# Side-chain swaps in a minibinder against a DUF7716 protein

The target was a DUF7716 domain-containing protein from Gammaproteobacteria.

Target sequence: MRSEQTLKSILESLDDFPWDHELYVKDAELKDSHAVALVLQDDAEVDRDSDDEPAFASSRGYQYFMPIADLQNVKDNLQQQDGCLTLEKLINAIRFYRQNDGFQTISS

Starting minibinder: SRRRYRKIVVPVPAEIADELRDAFLRGERDVEATGPDEITITVGDVVITADADDVDADDILSLTIAKDGDEVVFIVRVRR

Predicted structure:
């Protein structure tokens, strides 16, 4: 149900996470890939705080970032455009997607 | 952003799932409320309507697609 790992570790194993889970982070700008992030399933049975956020996340300073399904789609879209997938490229594509609600186009 | 939403899960017929996911990944997607209890998802040339209780155009927050093995679903997030 819950997994705490570095952002780097999560993104390198992204396809191993269930699509119905959510990513939570302490820094929404994703400046440090070695910072610890949280993957959890936010369902009806999770304990919540007074702001209706998962208590485990809010009590540890995590903020909601993005669904795992969207992260997986960003990765797959990037791979279709650029066969040389790196962590830096993936993080840039994720930032673009979150900011623009759409996929980044990679110039050749 | 605070997550005050509900999810509407719309199954995709297996026969078109791969084509539909590929079109979604190219960015060819849209979702709209087309009636008080209806949403319409458009991906490329494919149009799918689904029942969605009490959905208003301003309440639709996002559309995504998910693949779990051979199953493909759309997930529409709607403000509670």
């Amino acid at each position: 149900m819950r997994s705490e790992q570095t952002l780097k570790s999560i993104l390198e194993s992204l396809d191993d996470f269930p699509w119905d889970h959510e990513l939570y982070v302490k820094d929404a700008e994703l400046k440090d890939s070695h910072a610890v992030a949280l993957v959890l399933q936010d369902d009806a049975e999770v304990d919540r705080d007074s702001d209706d956020e998962p208590a485990f996340a809010s009590s540890r300073g995590y903020q909601y970032f993005m669904p795992i399904a969207d992260l997986q789609n960003v990765k797959d879209n990037l791979q279709q455009q650029d066969g040389c997938l790196t962590l830096e490229k993936l993080i840039n594509a994720i930032r673009f997607y979150r900011q623009n609600d759409g996929f980044q186009t990679i110039s050749s | 952003s605070r997550r005050r939403y509900r999810k509407i899960v719309v199954p995709v017929p297996a026969e078109i799932a791969d084509e539909l996911r590929d079109a979604f990944l190219r960015g060819e997607r849209d979702v709209e409320a087309t009636g008080p209890d209806e949403i319409t998802i458009t991906v490329g040339d494919v149009v799918i309507t689904a029942d969605a209780d009490d959905v208003d155009a301003d309440d639709i927050l996002s559309l995504t697609i998910a693949k779990d093995g051979d199953e493909v679903v759309f997930i529409v997030r709607v403000r509670r």

All structures and binding outcomes described here were predicted by computer, not measured.

## 1. R2L

Carrying R2L, the binder matched the starting design in predicted binding, and the swap was not kept. In a binder loop, Arg2 had lain against target Asp51 and formed a salt bridge with it, whereas leucine only grazed target Tyr64. The binder's Arg3 also lost its contacts with target Glu53 and Tyr64, so these loop interactions probably contributed little.

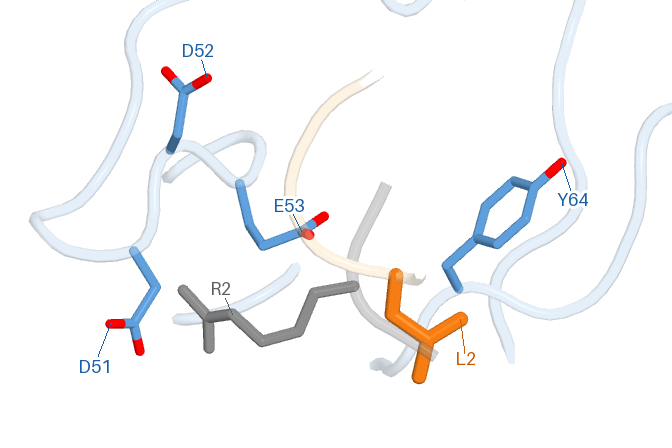
R2L with target Asp51, Asp52, Glu53 and Tyr64, showing the old side chain in gray, the new one in orange and target residues in blue. The close-ups each come from a single predicted structure, whose polar contacts are dashed; the text goes by what most predictions agree on, which may be fewer bonds.

## 2. L25G

L25G weakened predicted binding and was dropped. Leu25, in the binder's first helix, had rested on target Asn73 and made a backbone hydrogen bond to target Asn77. Glycine merely brushed target Gly102 and Phe103, and the binder shifted on the surface. Losing the hydrophobic side chain was the likely cost.

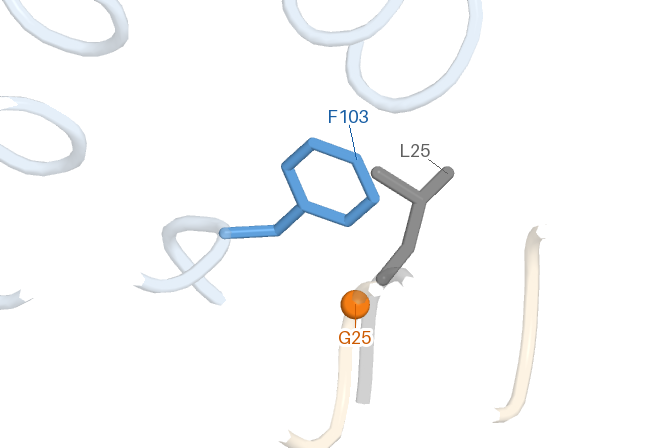
L25G near target Phe103, with the old binder superimposed on the new pose.

## 3. R3K

If I had to sum up the prediction for R3K in a word, it would be neutral. The binder's loop residue Arg3 had reached three target residues: Asp42 by a salt bridge, Glu53 by a backbone hydrogen bond and Tyr64 by packing. Lysine simply leaned on Glu53, while binder Arg2 took over the Tyr64 contact, perhaps compensating. The parent sequence kept Arg3.

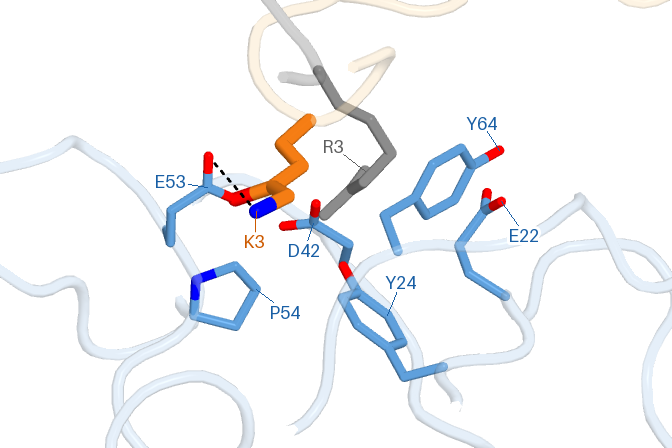
R3K among target Glu22, Tyr24, Asp42, Glu53 and Tyr64.

## 4. L25N

L25N left the design a weaker predicted binder, so leucine stayed. Asparagine preserved the backbone hydrogen bond to target Asn77 but gave up the packing against target Asn73, and binder Arg77 lost its salt bridge to target Glu22. Despite new contacts elsewhere, a short polar side chain seemed a poor substitute on this face of the helix.

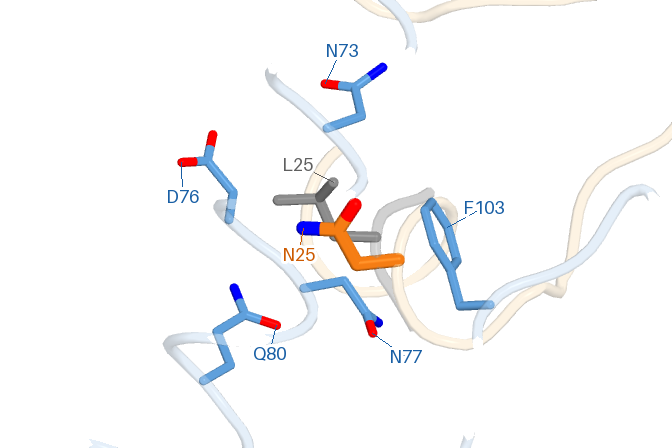
L25N with target Asn73, Asp76, Asn77, Gln80 and Phe103.

## 5. R3N + L25K

For R3N + L25K, the consequence was far worse predicted binding, and both swaps were discarded. They removed a positive charge from the binder's loop and put one in place of the helix leucine. The complex could not be modeled with confidence, so I had no new contacts to interpret and no way to divide the blame.

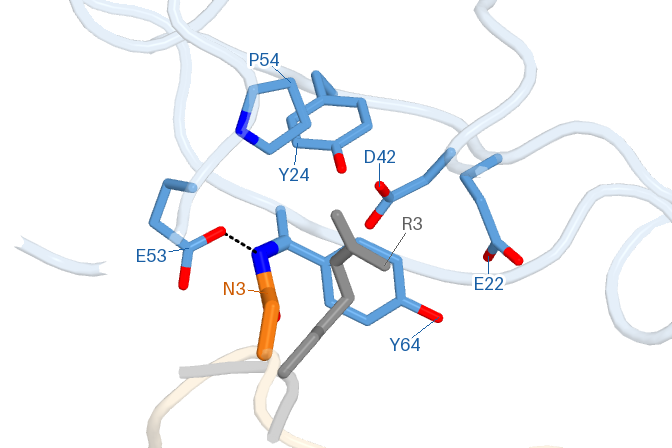
The R3N site with target Glu22, Tyr24, Asp42, Glu53 and Tyr64.

## 6. L25Q + R77V

The modeled complex suggested that L25Q + R77V loosened binding relative to the parent sequence, which stayed unchanged. Binder Gln25 packed against target Asn77 and added hydrogen bonds to it, but no longer rested on target Asn73. On binder strand 6, Val77 lost the arginine's salt bridge to target Glu22 and its packing against target Pro67. Either swap could have done the damage, and the extra hydrogen bonds evidently did not offset it.

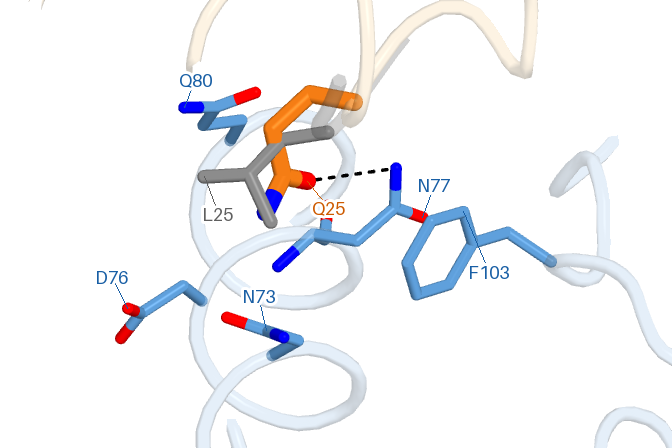
L25Q with target Asn73, Asp76, Asn77, Gln80 and Phe103.

## 7. V73I

Carrying V73I, the binder formed a stronger predicted interaction, and this variant became the parent sequence. Both valine and isoleucine at this strand 6 position lay against target Trp19. Isoleucine keeps the β-branching that suits a strand and adds one carbon, which plausibly fitted the indole ring better. Polar contacts also rearranged: binder Arg2 engaged target Tyr24 and Asp42, while binder Arg77 let go of target Glu22.

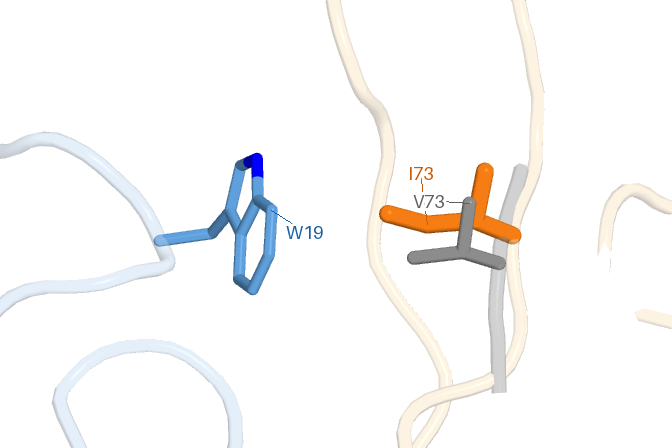
V73I beside target Trp19.

## 8. G27Q + V47E

G27Q + V47E improved predicted binding, and both swaps were carried forward. The binder's loop residue Gly27 had skimmed target Phe103, but glutamine found no consistent partner in this model, and binder position 47, on strand 4, had none before or after. Elsewhere, binder Lys7 gained a salt bridge to target Asp42 as binder Arg2 lost its own, and binder Arg21 hydrogen-bonded to target Asn73. Contacts at the swapped sites did not explain the gain, and neither swap could be credited alone.

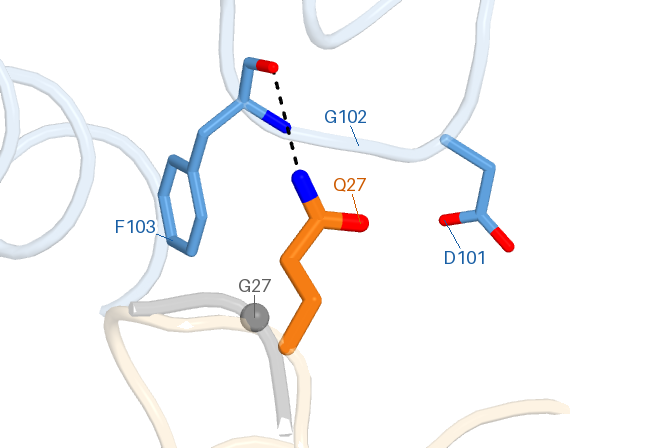
G27Q near target Asp101, Gly102 and Phe103.

## 9. K7N

In a word, the prediction for K7N was worse. Lys7, on binder strand 1, had paired with target Asp42, whereas the shorter, neutral asparagine made only glancing contact with target Trp19. The hydrogen bond from binder Arg21 to target Asn73 also disappeared. This acidic part of the target probably favored a long, positive side chain, and lysine was retained.

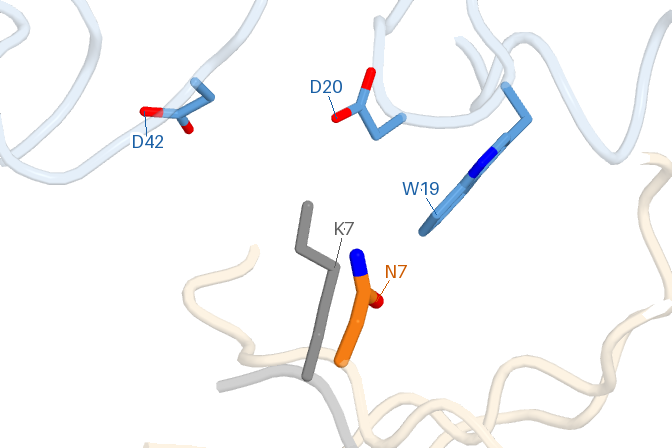
K7N with target Trp19, Asp20 and Asp42.

## 10. I75L

I75L left the design a weaker binder in the prediction and was set aside. Ile75, on binder strand 6, had packed against target Trp19, which leucine scarcely reached. The binder's Tyr5 and Arg77 also lost their contacts with target Glu22 and Pro67, respectively. Because leucine and isoleucine are isomers, I suspected that the position of the branch mattered here.

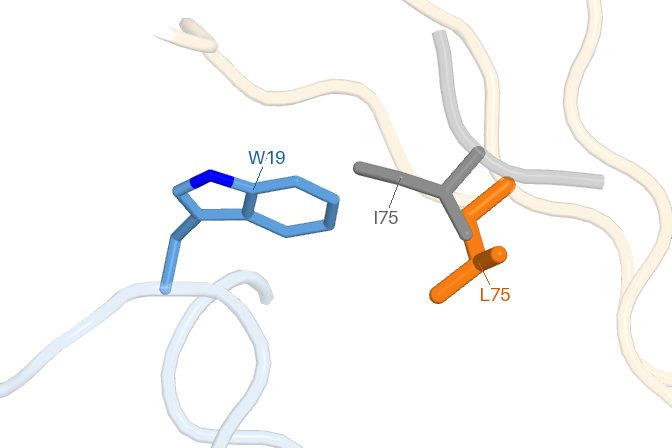
I75L beside target Trp19.

## 11. I73Y

With I73Y, predicted binding worsened, and the parent sequence kept isoleucine. The binder's Ile73 had sat against target Trp19, but tyrosine made no lasting contact with the target at all. Two aromatic rings can stack only if the backbone positions them suitably, and this strand site appeared better suited to a compact aliphatic group.

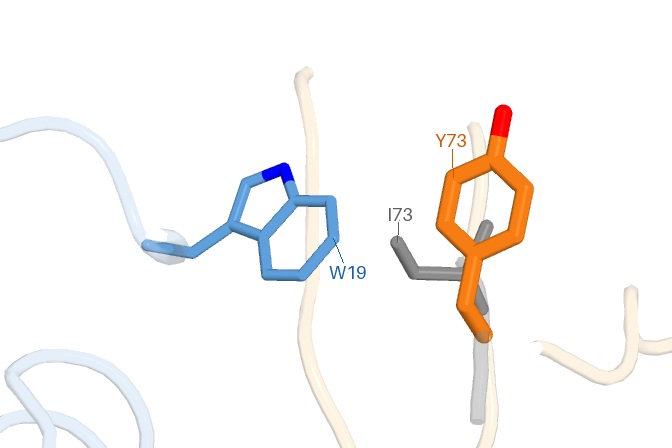
I73Y beside target Trp19.

## 12. L25F

The modeled complex suggested that L25F left binding about the same, so it was not adopted. In the parent sequence, binder Leu25 packed against target Asn73 and Phe103. Phenylalanine kept both and spread onto target Asp76, Asn77 and Gln80, though the backbone hydrogen bond to Asn77 went, as did the bond from binder Arg21 to Asn73. The site seemed to accept another large hydrophobic residue without rewarding its wider footprint.

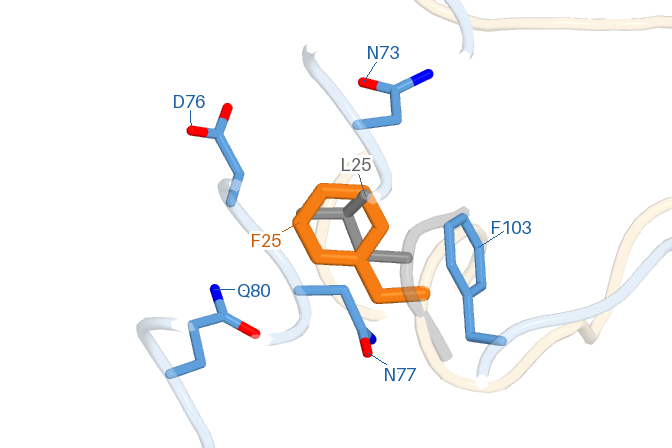
L25F with target Asn73, Asp76, Asn77, Gln80 and Phe103.

## 13. I16D + Q27G

Carrying I16D + Q27G, the binder roughly matched the parent sequence in predicted binding, and neither swap was kept. Binder loop position 16 had no stable target contact with either side chain, and restoring Gly27 brought back a faint touch on target Phe103. This hinted that glutamine was not essential to the gain in variant 8, although the accompanying swap prevented a clean test.

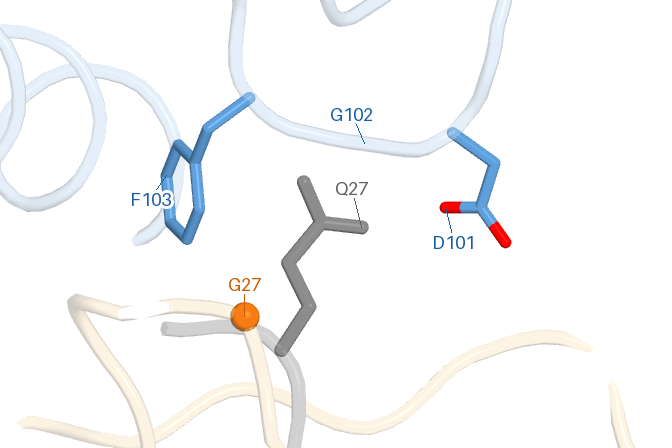
Q27G near target Asp101, Gly102 and Phe103.

## 14. L25A + I65L

L25A + I65L greatly weakened predicted binding and was rejected. In the binder's helix, alanine lost leucine's packing against target Asn73 and Phe103 and its backbone hydrogen bond to target Asn77. On binder strand 5, Leu65 kept the backbone hydrogen bond to target Asn73, while the binder's Tyr5, Lys7 and Arg21 all lost polar contacts. The result fitted a need for hydrophobic bulk at position 25, but I65L may have contributed.

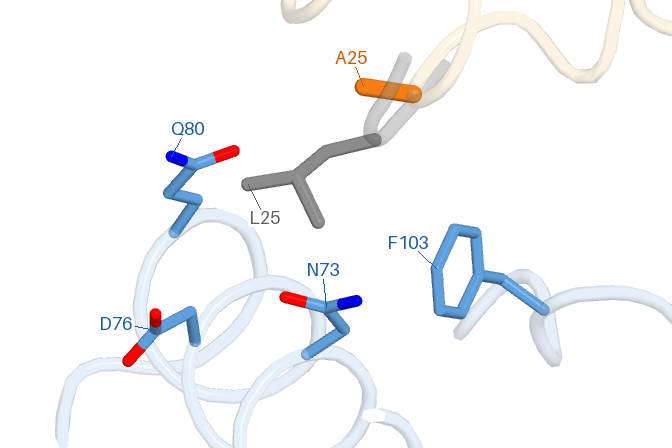
L25A with target Asn73, Asp76, Gln80 and Phe103.

## 15. K67L

My one-word summary of the K67L prediction would be worse. Lysine and leucine at this site on binder strand 5 both only grazed target Trp19, so local contacts offered no explanation. The cost may have been indirect, since binder Lys7 lost its salt bridge to target Asp42 and binder Arg21 its hydrogen bond to target Asn73. The parent sequence kept Lys67.

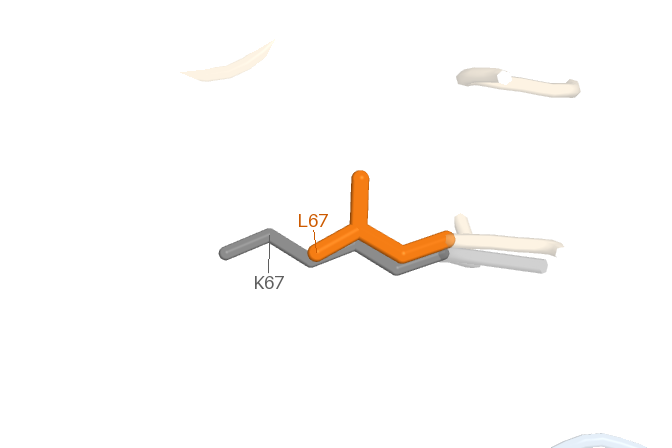
K67L, with no target residue near enough to be drawn.

## 16. F24Y

F24Y left the design a stronger predicted binder and was kept. In the binder's first helix, Phe24 had hardly reached target Asn73 and Phe103, whereas tyrosine settled against both. No hydrogen bond to the target appeared for the new hydroxyl, so closer packing seemed the likelier reason. Binder Arg4 also gained a salt bridge to target Asp52, and binder Thr64 traded a hydrogen bond to target Asn73 for packing against target Ala69.

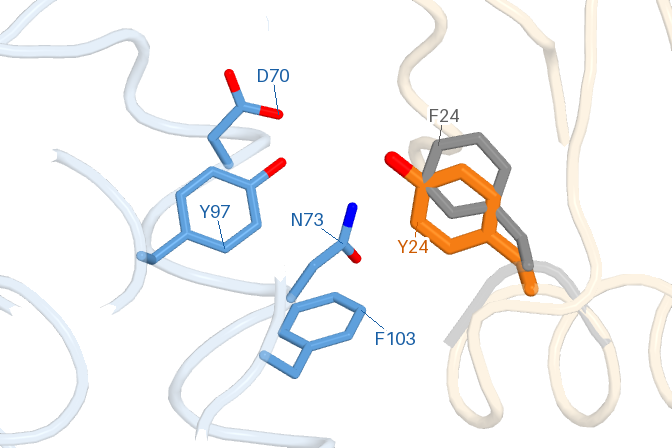
F24Y with target Asp70, Asn73, Tyr97 and Phe103.

## The final design

Variant 16 was the best overall, combining F24Y + G27Q + V47E + V73I. Its interface was modeled with confidence, and its predicted binding was far better than that of the starting design.

Final sequence: SRRRYRKIVVPVPAEIADELRDAYLRQERDVEATGPDEITITVGDVEITADADDVDADDILSLTIAKDGDEVIFIVRVRR

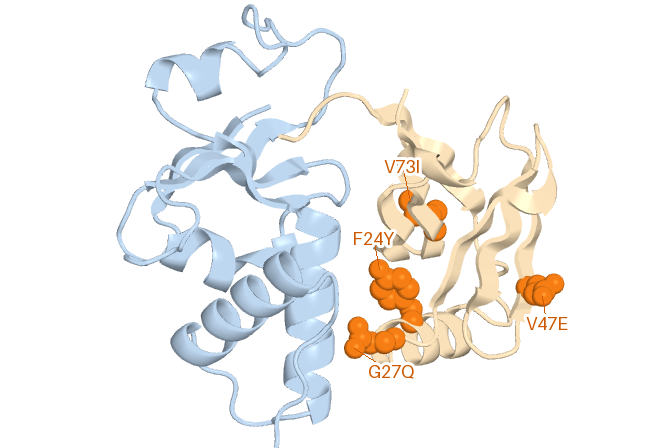
The final complex, with the target in pale blue, the binder in pale orange and side chains changed from the start as orange spheres.

## What this target wants from a binder

The predictions favored two packing patches. In one, the binder's Ala66, Asp68, Ile73 and Ile75 met target Trp19, with isoleucine the best residue tried at both 73 and 75. In the other, the binder's helix covered target Asn73 and Phe103, preferably with tyrosine at 24 and a large hydrophobic residue, leucine or phenylalanine, at 25. Binder Gln27 joined this patch in the final model, though its value remained uncertain.

Around these patches, the favored design paired the binder's Arg2, Arg4, Lys7 and Arg21 with target Glu22, Asp52, Asp42 and Asp76, respectively, while binder Tyr5, Thr64 and the Ile65 backbone supplied hydrogen bonds. Lysine was worth keeping at binder positions 7 and 67, whereas 2 and 3 tolerated the single swaps tried. The predictions argued against small or polar residues at 25, tyrosine at 73 and leucine at 75.